The target is an N-acetyltransferase domain-containing protein.

Target sequence: MSHFDMLVKLYELDTNLNCIDKLKEEKVIIRKPIAPEKSVILNWIKGNFAQAWANEAEVAFMNSPKSIFIATKENKLIGFACYDATVLNFFGPTGVCESTRGLGVGKALLKACLVDMKLKGYAYAIIGAVGPAEFYEKAVGAVKIENSWPGAYRDMLK

Starting minibinder sequence: GLGESMIELLEALKKVLPELSDAELEKFAAELQKIIGNRDEASDDEKDAVRDVLTAAMDKYPKDSEERAYFQGQFNAV

Computed backbone of the complex, before any changes:
């Protein structure tokens, strides 16, 4: 698979969160978790995605302030997104359940993370190891970083 | 219709997906990105067919693989 990172100019990012507000009509809540929720969230990520992603999410959960958002529908987990997890300044990992049925939860989680980064004072964010380049370009104005693979993943132990 | 032809193609691709090479899957992923990029114009049936194909593609690879993460990213966008 071809991989690359993408750059987001956060100073140009629209901080409008209407996509999150619209999700409330579908009983979907985007929020940061609280400490008692740690094991439920990490076990859910491991079970639905991967141990590596649960490890990265734990980093994000333990950051102060927390750099993880969760998505719930009717009080059940349906998605998550992290930043400052894999490495500093990176967005990811992120995942949504098959049952979301195209509600735009992935975009909402992305926007929540990037707006939080912008408000913390980041000028740029890096979206690591991108799959859907056109999605990120359209959603947040991301641009490809040429020759960025394996990048931060160079010589990673497996 | 045209939308029905796309769904038939995606269903056929789903059946042969386990036998595709990594190079063939990469070319296919480029076509899926075009479908995802036009998401607001796709019918619910087309979106469901894309999600089914992406699920089948993910199942080809271990949970902690780079390939599975790639297709999970595509799925997040649908």
């Amino acid at each position: 698979m071809s991989h690359f990172d993408m750059l987001v100019k956060l100073y140009e990012l629209d901080t409008n969160l209407n996509c999150i507000d619209k999700l409330k009509e579908e009983k979907v809540i985007i929020r940061k978790p609280i400490a008692p929720e740690k094991s439920v969230i990490l076990n859910w990520i491991k079970g639905n995605f991967a141990q590596a992603w649960a490890n990265e999410a734990e980093v994000a959960f333990m950051n102060s302030p927390k750099s993880i958002f969760i998505a719930t529908k009717e009080n059940k987990l349906i998605g998550f997104a992290c930043y400052d997890a894999t490495v500093l300044n990176f967005f990811g990992p992120t995942g949504v359940c098959e049952s979301t049925r195209g509600l735009g939860v992935g975009k909402a989680l992305l926007k929540a993370c990037l707006v939080d980064m912008k408000l913390k004072g980041y000028a740029y964010a890096i979206i690591g190891a991108v799959g859907p380049a056109e999605f990120y370009e359209k959603a947040v104005g991301a641009v490809k970083i040429e020759n960025s693979w394996p990048g931060a993943y160079r010589d990673m132990l497996k | 219709g045209l939308g029905e032809s796309m769904i038939e193609l995606l269903e056929a691709l789903k059946k042969v997906l386990p036998e595709l090479s990594d190079a063939e899957l990469e070319k296919f992923a480029a076509e899926l990105q075009k479908i995802i990029g036009n998401r607001d114009e796709a019918s619910d049936d087309e979106k469901d067919a894309v999600r089914d194909v992406l699920t089948a593609a993910m199942d080809k690879y271990p949970k902690d693989s780079e390939e599975r993460a790639y297709f999970q990213g595509q799925f997040n966008a649908v």

All structures and binding effects described here are predictions from computer-generated interfaces, not measurements.

## Variant 1: Y70V/A77I

Y70V/A77I is predicted to weaken binding relative to the parent, the best design so far, which here is the starting sequence. Both substitutions put β-branched side chains into binder helix 4. Neither design docks convincingly, so no contacts explain the difference. The parent stays.

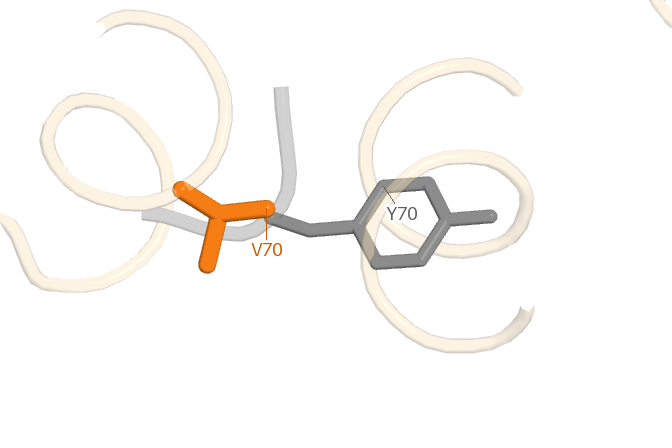
Y70V with the old binder overlaid on the new pose and no target residue nearby; close-ups show old side chains in gray, new ones in orange and target residues in blue. Dashes in these pictures mark polar contacts in a single prediction; some don't hold up in repeat predictions, and the text doesn't count them.

## Variant 2: Q74H

For Q74H, predicted binding is higher. The binder now settles into a defined pose, with H74 on helix 4 lying against target G131 and P132. A flat imidazole ring plausibly suits the exposed glycine backbone and proline ring better than a flexible glutamine does. Q74H is carried forward.

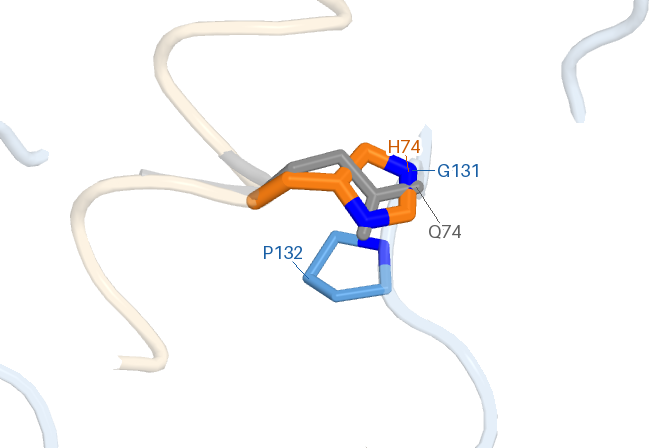
Q74H with target G131 and P132.

## Variant 3: E31L

Modelled binding after E31L is far worse than the parent's. Binder E31, on helix 2, has no consistent target partner, yet the leucine variant cannot be placed reliably. The contacts do not explain this, and the parent is retained.

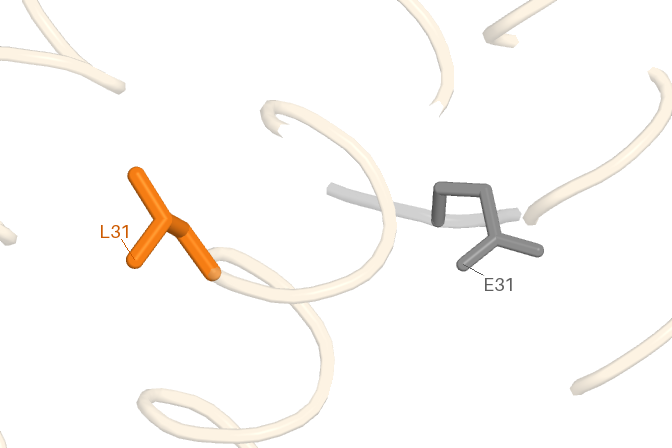
E31L overlaid on the parent's pose, with no target residue nearby.

## Variant 4: G37L/Y70D/F75N

G37L/Y70D/F75N is expected to diminish affinity. In the parent, the backbone of G37 on helix 2 hydrogen-bonds to target K138. On helix 4, Y70 rests against target M1 and G131, and F75 against target V96, C97 and E98. The variant has no dependable pose. Exchanging aromatic rings for small polar groups probably removes useful packing, although the bulk added at position 37 may also matter. The parent stays.

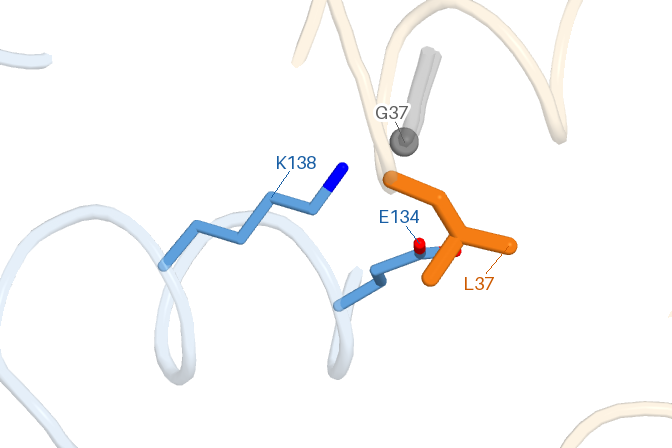
G37L overlaid on the parent's pose, with target E134 and K138.

## Variant 5: E31L/Q33E/Y70W

E31L/Q33E/Y70W greatly improves predicted binding relative to the parent. Binder W70 keeps the tyrosine's contacts with target M1 and G131, reaches target H3 and hydrogen-bonds to the backbone of target S2. On helix 2, position 31 still has no lasting partner, while Q33E trades contact with target P132 for a position near the like-charged target E134. Binder L2 gains target A133, E134 and E137, and binder A77 leaves target P132.

The broad indole, with its NH donor, is an attractive explanation, but no variant isolates it. All three substitutions are carried forward, including E31L, which fared badly alone.

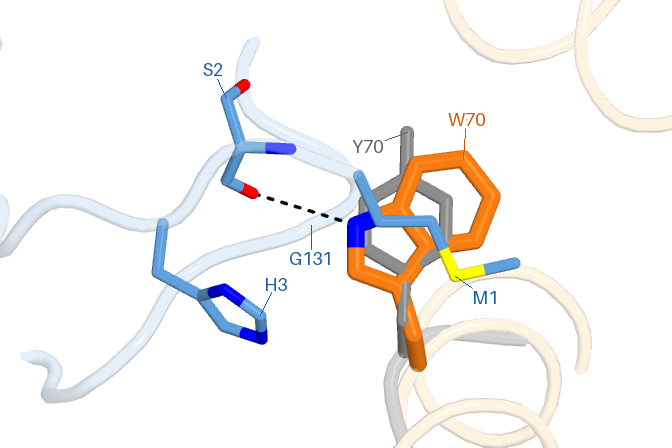
Y70W with target M1, S2, H3 and G131.

## Variant 6: F28R/T55V

For F28R/T55V, computed binding is much lower. In the parent, F28 on helix 2 has no regular target contact, and T55 on helix 3 only grazes target E98. The variant's pose is uncertain, and this pair alone cannot show which substitution is responsible. Neither is kept.

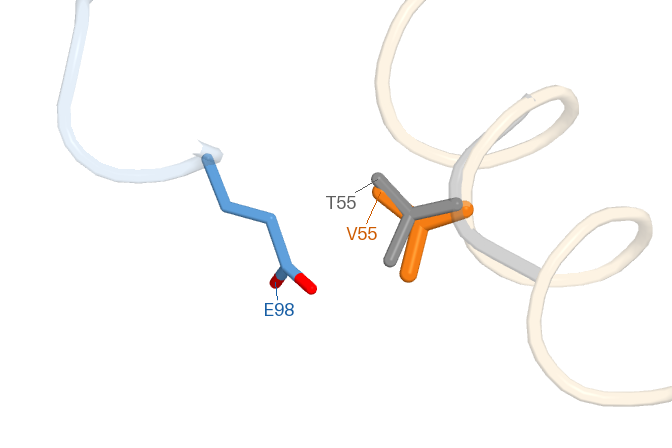
T55V overlaid on the parent's pose, with target E98.

## Variant 7: S5R/K47R/K63M

Predicted binding after S5R/K47R/K63M is far worse than the parent's. Each original residue hydrogen-bonds to target backbone: S5 on helix 1 to G131 and A133, K47 on helix 3 to G102, and loop residue K63 to G47. The variant no longer docks reliably. Methionine cannot replace lysine as a donor, and the arginines may not fit the original geometry. The parent stays.

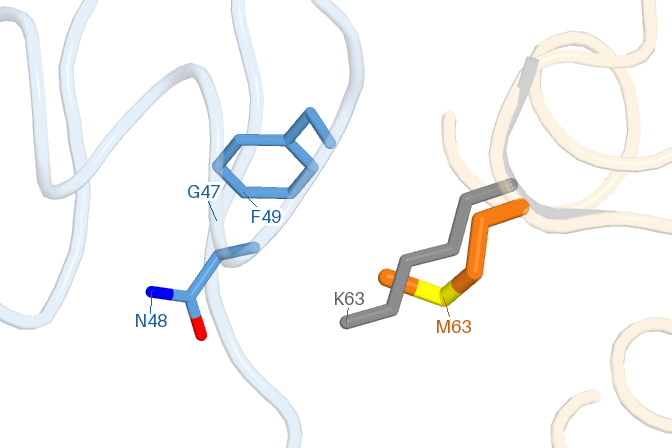
K63M overlaid on the parent's pose, with target G47, N48 and F49.

## Variant 8: E8A/E67N/H74M

E8A/E67N/H74M seems, in the model, to diminish affinity sharply. Binder E8, on helix 1, lies against target M1 and S2 and hydrogen-bonds to both the side chain and backbone of S2; alanine keeps none of this. On helix 4, N67 still meets target M1, while M74 holds target P132 but loses G131. Binder L2 also leaves target A133 and E137. A looser grip on the target's N-terminus and on G131 may explain the drop. The variant is discarded.

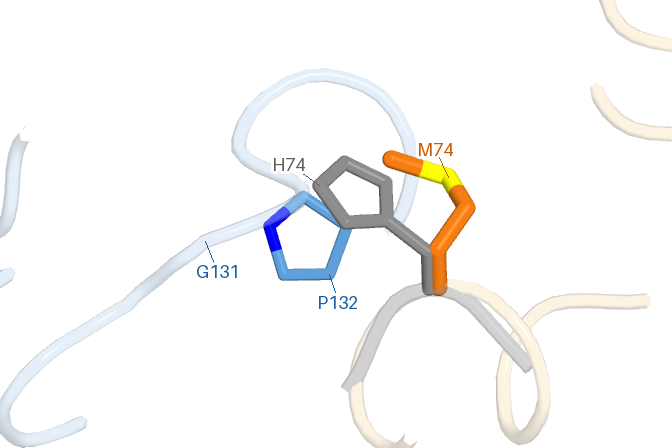
H74M with target G131 and P132.

## Variant 9: K27A

K27A leaves predicted binding essentially unchanged. Neither lysine nor alanine at this helix 2 position engages the target consistently, which fits the neutral result. The parent keeps K27.

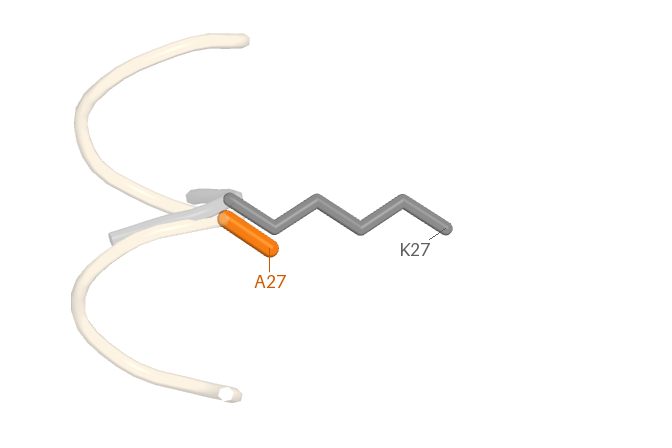
K27A, with no target residue nearby.

## Variant 10: E8D/E33L/E67P

For E8D/E33L/E67P, expected binding is much lower. Binder D8 keeps the charge but loses the contacts with target M1 and S2, suggesting that glutamate's extra reach matters. Binder L33 meets target P132, and P67 still touches target M1, though proline may strain helix 4. Binder D22 and E26 now reach the target's N-terminus while binder L2 loses its contacts, a sign that the pose shifts. The parent stays.

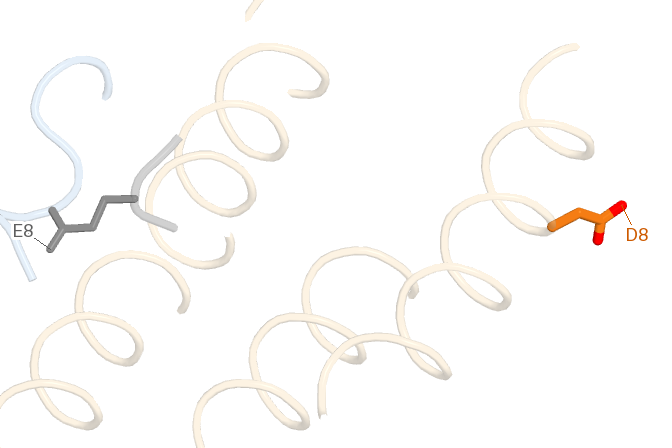
E8D with the old binder overlaid on the new pose and no target residue nearby.

## Variant 11: Q72A/H74Y

Computed binding after Q72A/H74Y is far worse than the parent's. Binder Q72, on helix 4, nestles against target F49 and W53 and hydrogen-bonds to the backbone of target V96; alanine does neither. Binder Y74 retains target G131 and P132 and adds a hydrogen bond to the G131 backbone. New salt bridges, from binder D44 to target R101 and binder R68 to target E98, do not compensate. Losing Q72 is the likelier cause, though it is not tested alone. Neither substitution is kept.

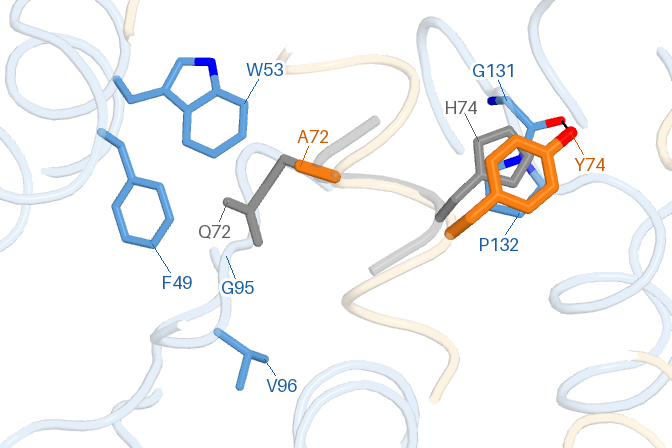
Q72A/H74Y with target F49, W53, G95, V96, G131 and P132.

## Variant 12: G73M/N76Y

G73M/N76Y is predicted to diminish affinity greatly. On the parent's helix 4, G73 brushes target P132, while N76 sits against target G95 and hydrogen-bonds to the backbone of target T94 and V96. The variant finds no clear pose. A small amide suits the exposed edge of a strand, and larger side chains here probably crowd the helix away. The parent stays.

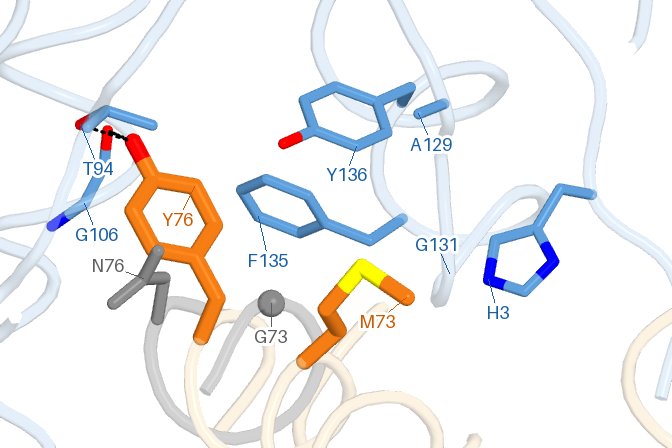
G73M/N76Y with target H3, T94, G106, A129, G131, F135 and Y136.

## Variant 13: T55V

T55V markedly weakens modelled binding relative to the parent. Binder V55 sits more firmly against target E98, binder G37 gains a backbone hydrogen bond to target K138, and binder A77 meets target P132. Binder L2 loses target A133, E134 and E137. These mixed changes do not clearly explain the drop, but T55V alone could account for variant 6. Threonine is retained.

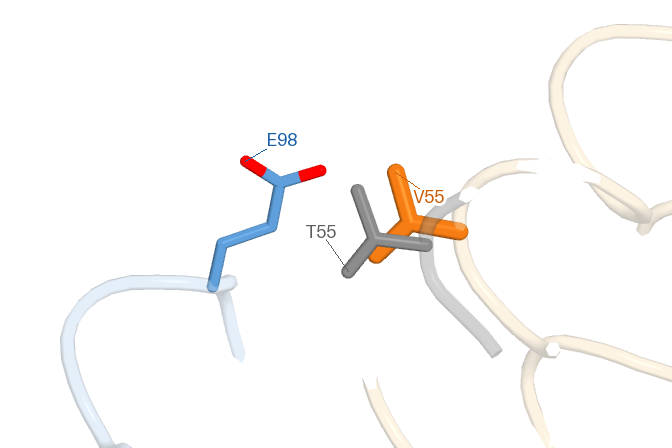
T55V with target E98.

## Variant 14: L17V

For L17V, predicted binding is about steady. This binder loop position makes no persistent target contact with either side chain. The parent is unchanged.

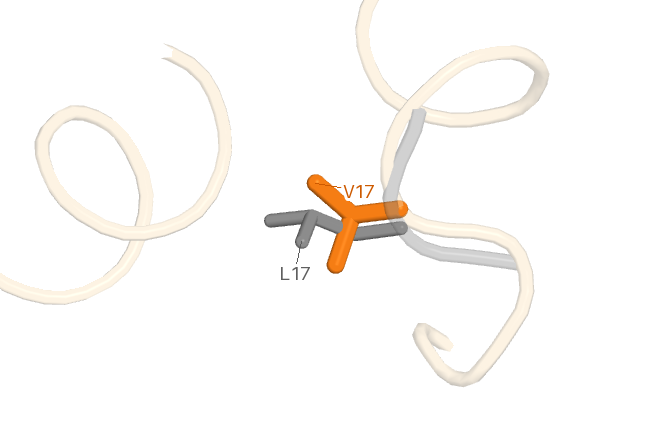
L17V, with no target residue nearby.

## Variant 15: R39N/T55I

Expected binding after R39N/T55I is on par with the parent's. Binder loop residue R39 hydrogen-bonds to the backbone of target G102 and touches G104, whereas N39 merely skims target G102 to G104. Binder I55 and M58 now lie against target E98, which also forms a salt bridge with binder R68, while binder L2 leaves target E134. Gains may offset losses. Since isoleucine is tolerated here, the valine result does not simply show that position 55 needs a hydroxyl. The parent stays.

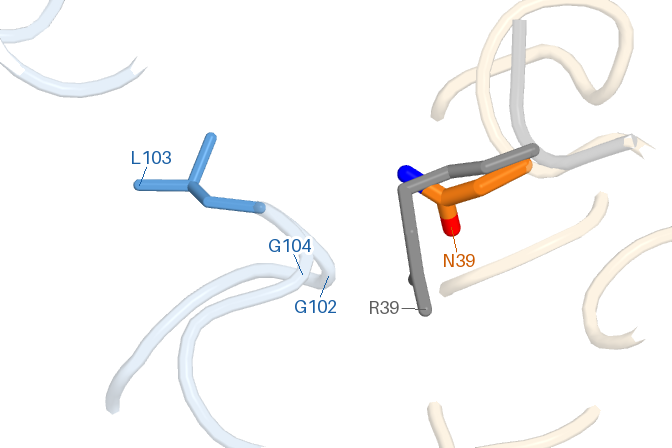
R39N with target G102, L103 and G104.

## Variant 16: L17V/F28R

L17V/F28R is predicted to enhance affinity. Neither binder position has a stable target partner before or after, and binder L2 loses target A133, E134 and E137, so the contacts offer no explanation. Because L17V alone is neutral, the gain points to F28R, at least alongside V17, perhaps through an effect on the binder's own structure. It also shows that the L2 contacts are dispensable. Both substitutions are carried forward.

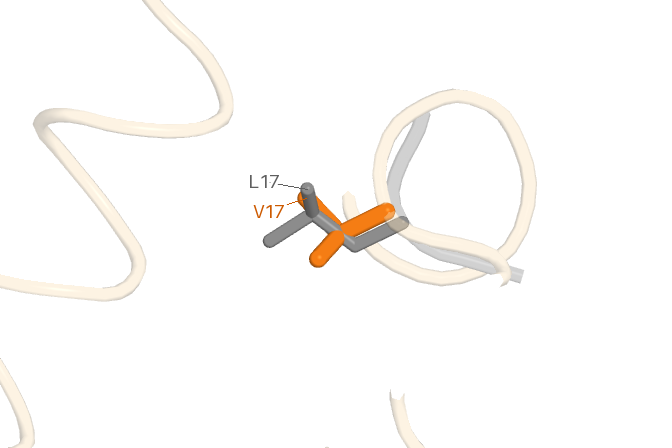
L17V, with no target residue nearby.

## Variant 17: W70N/N76W/A77L

W70N/N76W/A77L strongly weakens predicted binding relative to the parent. On the parent's helix 4, W70 spans the target's N-terminus and G131, N76 hydrogen-bonds to the target strand at T94 and V96, and A77 touches target F135. The variant lacks a trustworthy pose. Removing the indole while enlarging two small residues probably spoils the fit, though their shares cannot be separated. The parent stays.

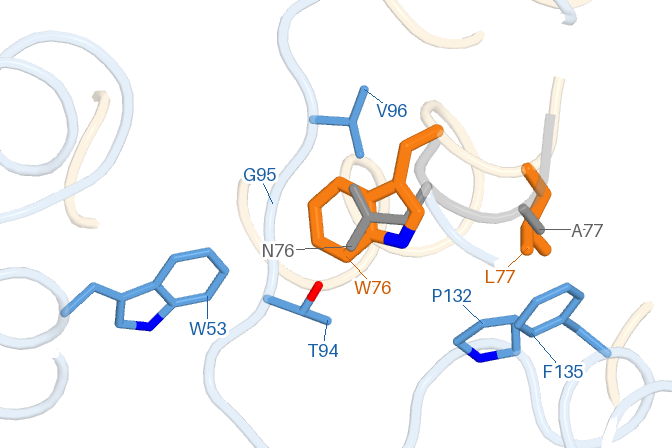
N76W/A77L with target W53, T94, G95, V96, P132 and F135.

## Variant 18: E33L

For E33L, computed binding is lower. Leucine keeps the contact with target E134 and removes the like-charge pairing, and binder S5 gains a hydrogen bond to that same residue. These changes look favorable and do not explain the result. E33 is retained.

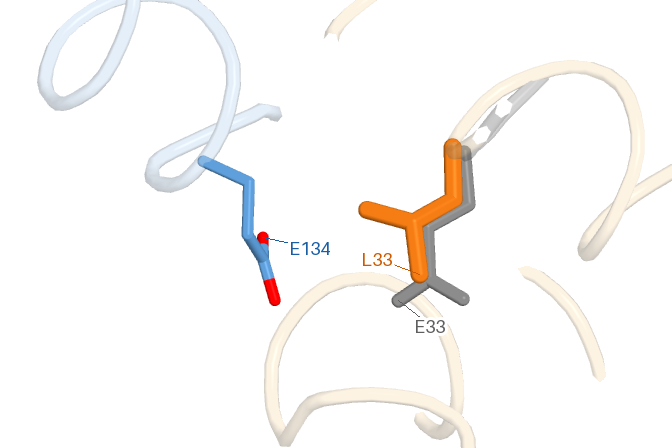
E33L with target E134.

## The final design

The best design is variant 16, which carries L17V/F28R/E31L/Q33E/Y70W/Q74H. It has a well-defined modelled interface and is predicted to bind far better than the start.

Final sequence: GLGESMIELLEALKKVVPELSDAELEKRAALLEKIIGNRDEASDDEKDAVRDVLTAAMDKYPKDSEERAWFQGHFNAV

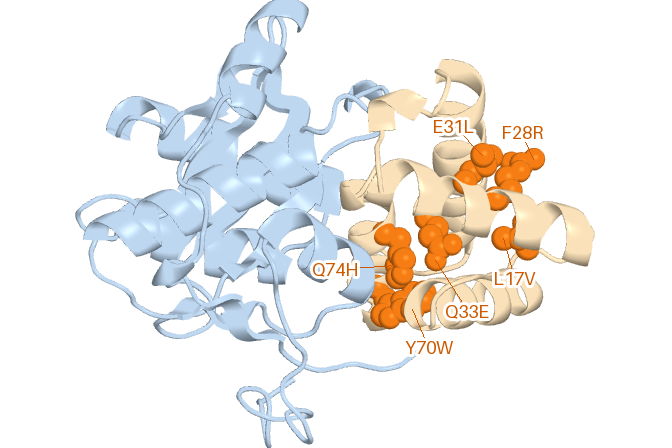
The final complex, with the target pale blue, the binder pale orange and side chains that differ from the start as orange spheres.

## What the target wants

The predictions favor an interface built on binder helix 4. A large aromatic donor, W70, covers the target's N-terminus and G131, while H74 lies on target G131 and P132. The amides of Q72 and N76 hydrogen-bond to the target strand at T94 to V96, F75 covers target V96 to E98, and the small A77 meets target F135. Around this core, the models favor a full-length glutamate at binder position 8 for target S2, and lysines at 47 and 63 for the backbone of target G102 and G47. Most of these preferences are inferred from combined substitutions.

The predictions argue against shortening binder residues 8, 70, 72 or 75, adding bulk at 73, 76 or 77, and placing valine at 55. They also favor glutamate over leucine at binder position 33, despite the neighboring negative charge, and arginine at 28 alongside V17, although neither of those two residues has a steady target contact.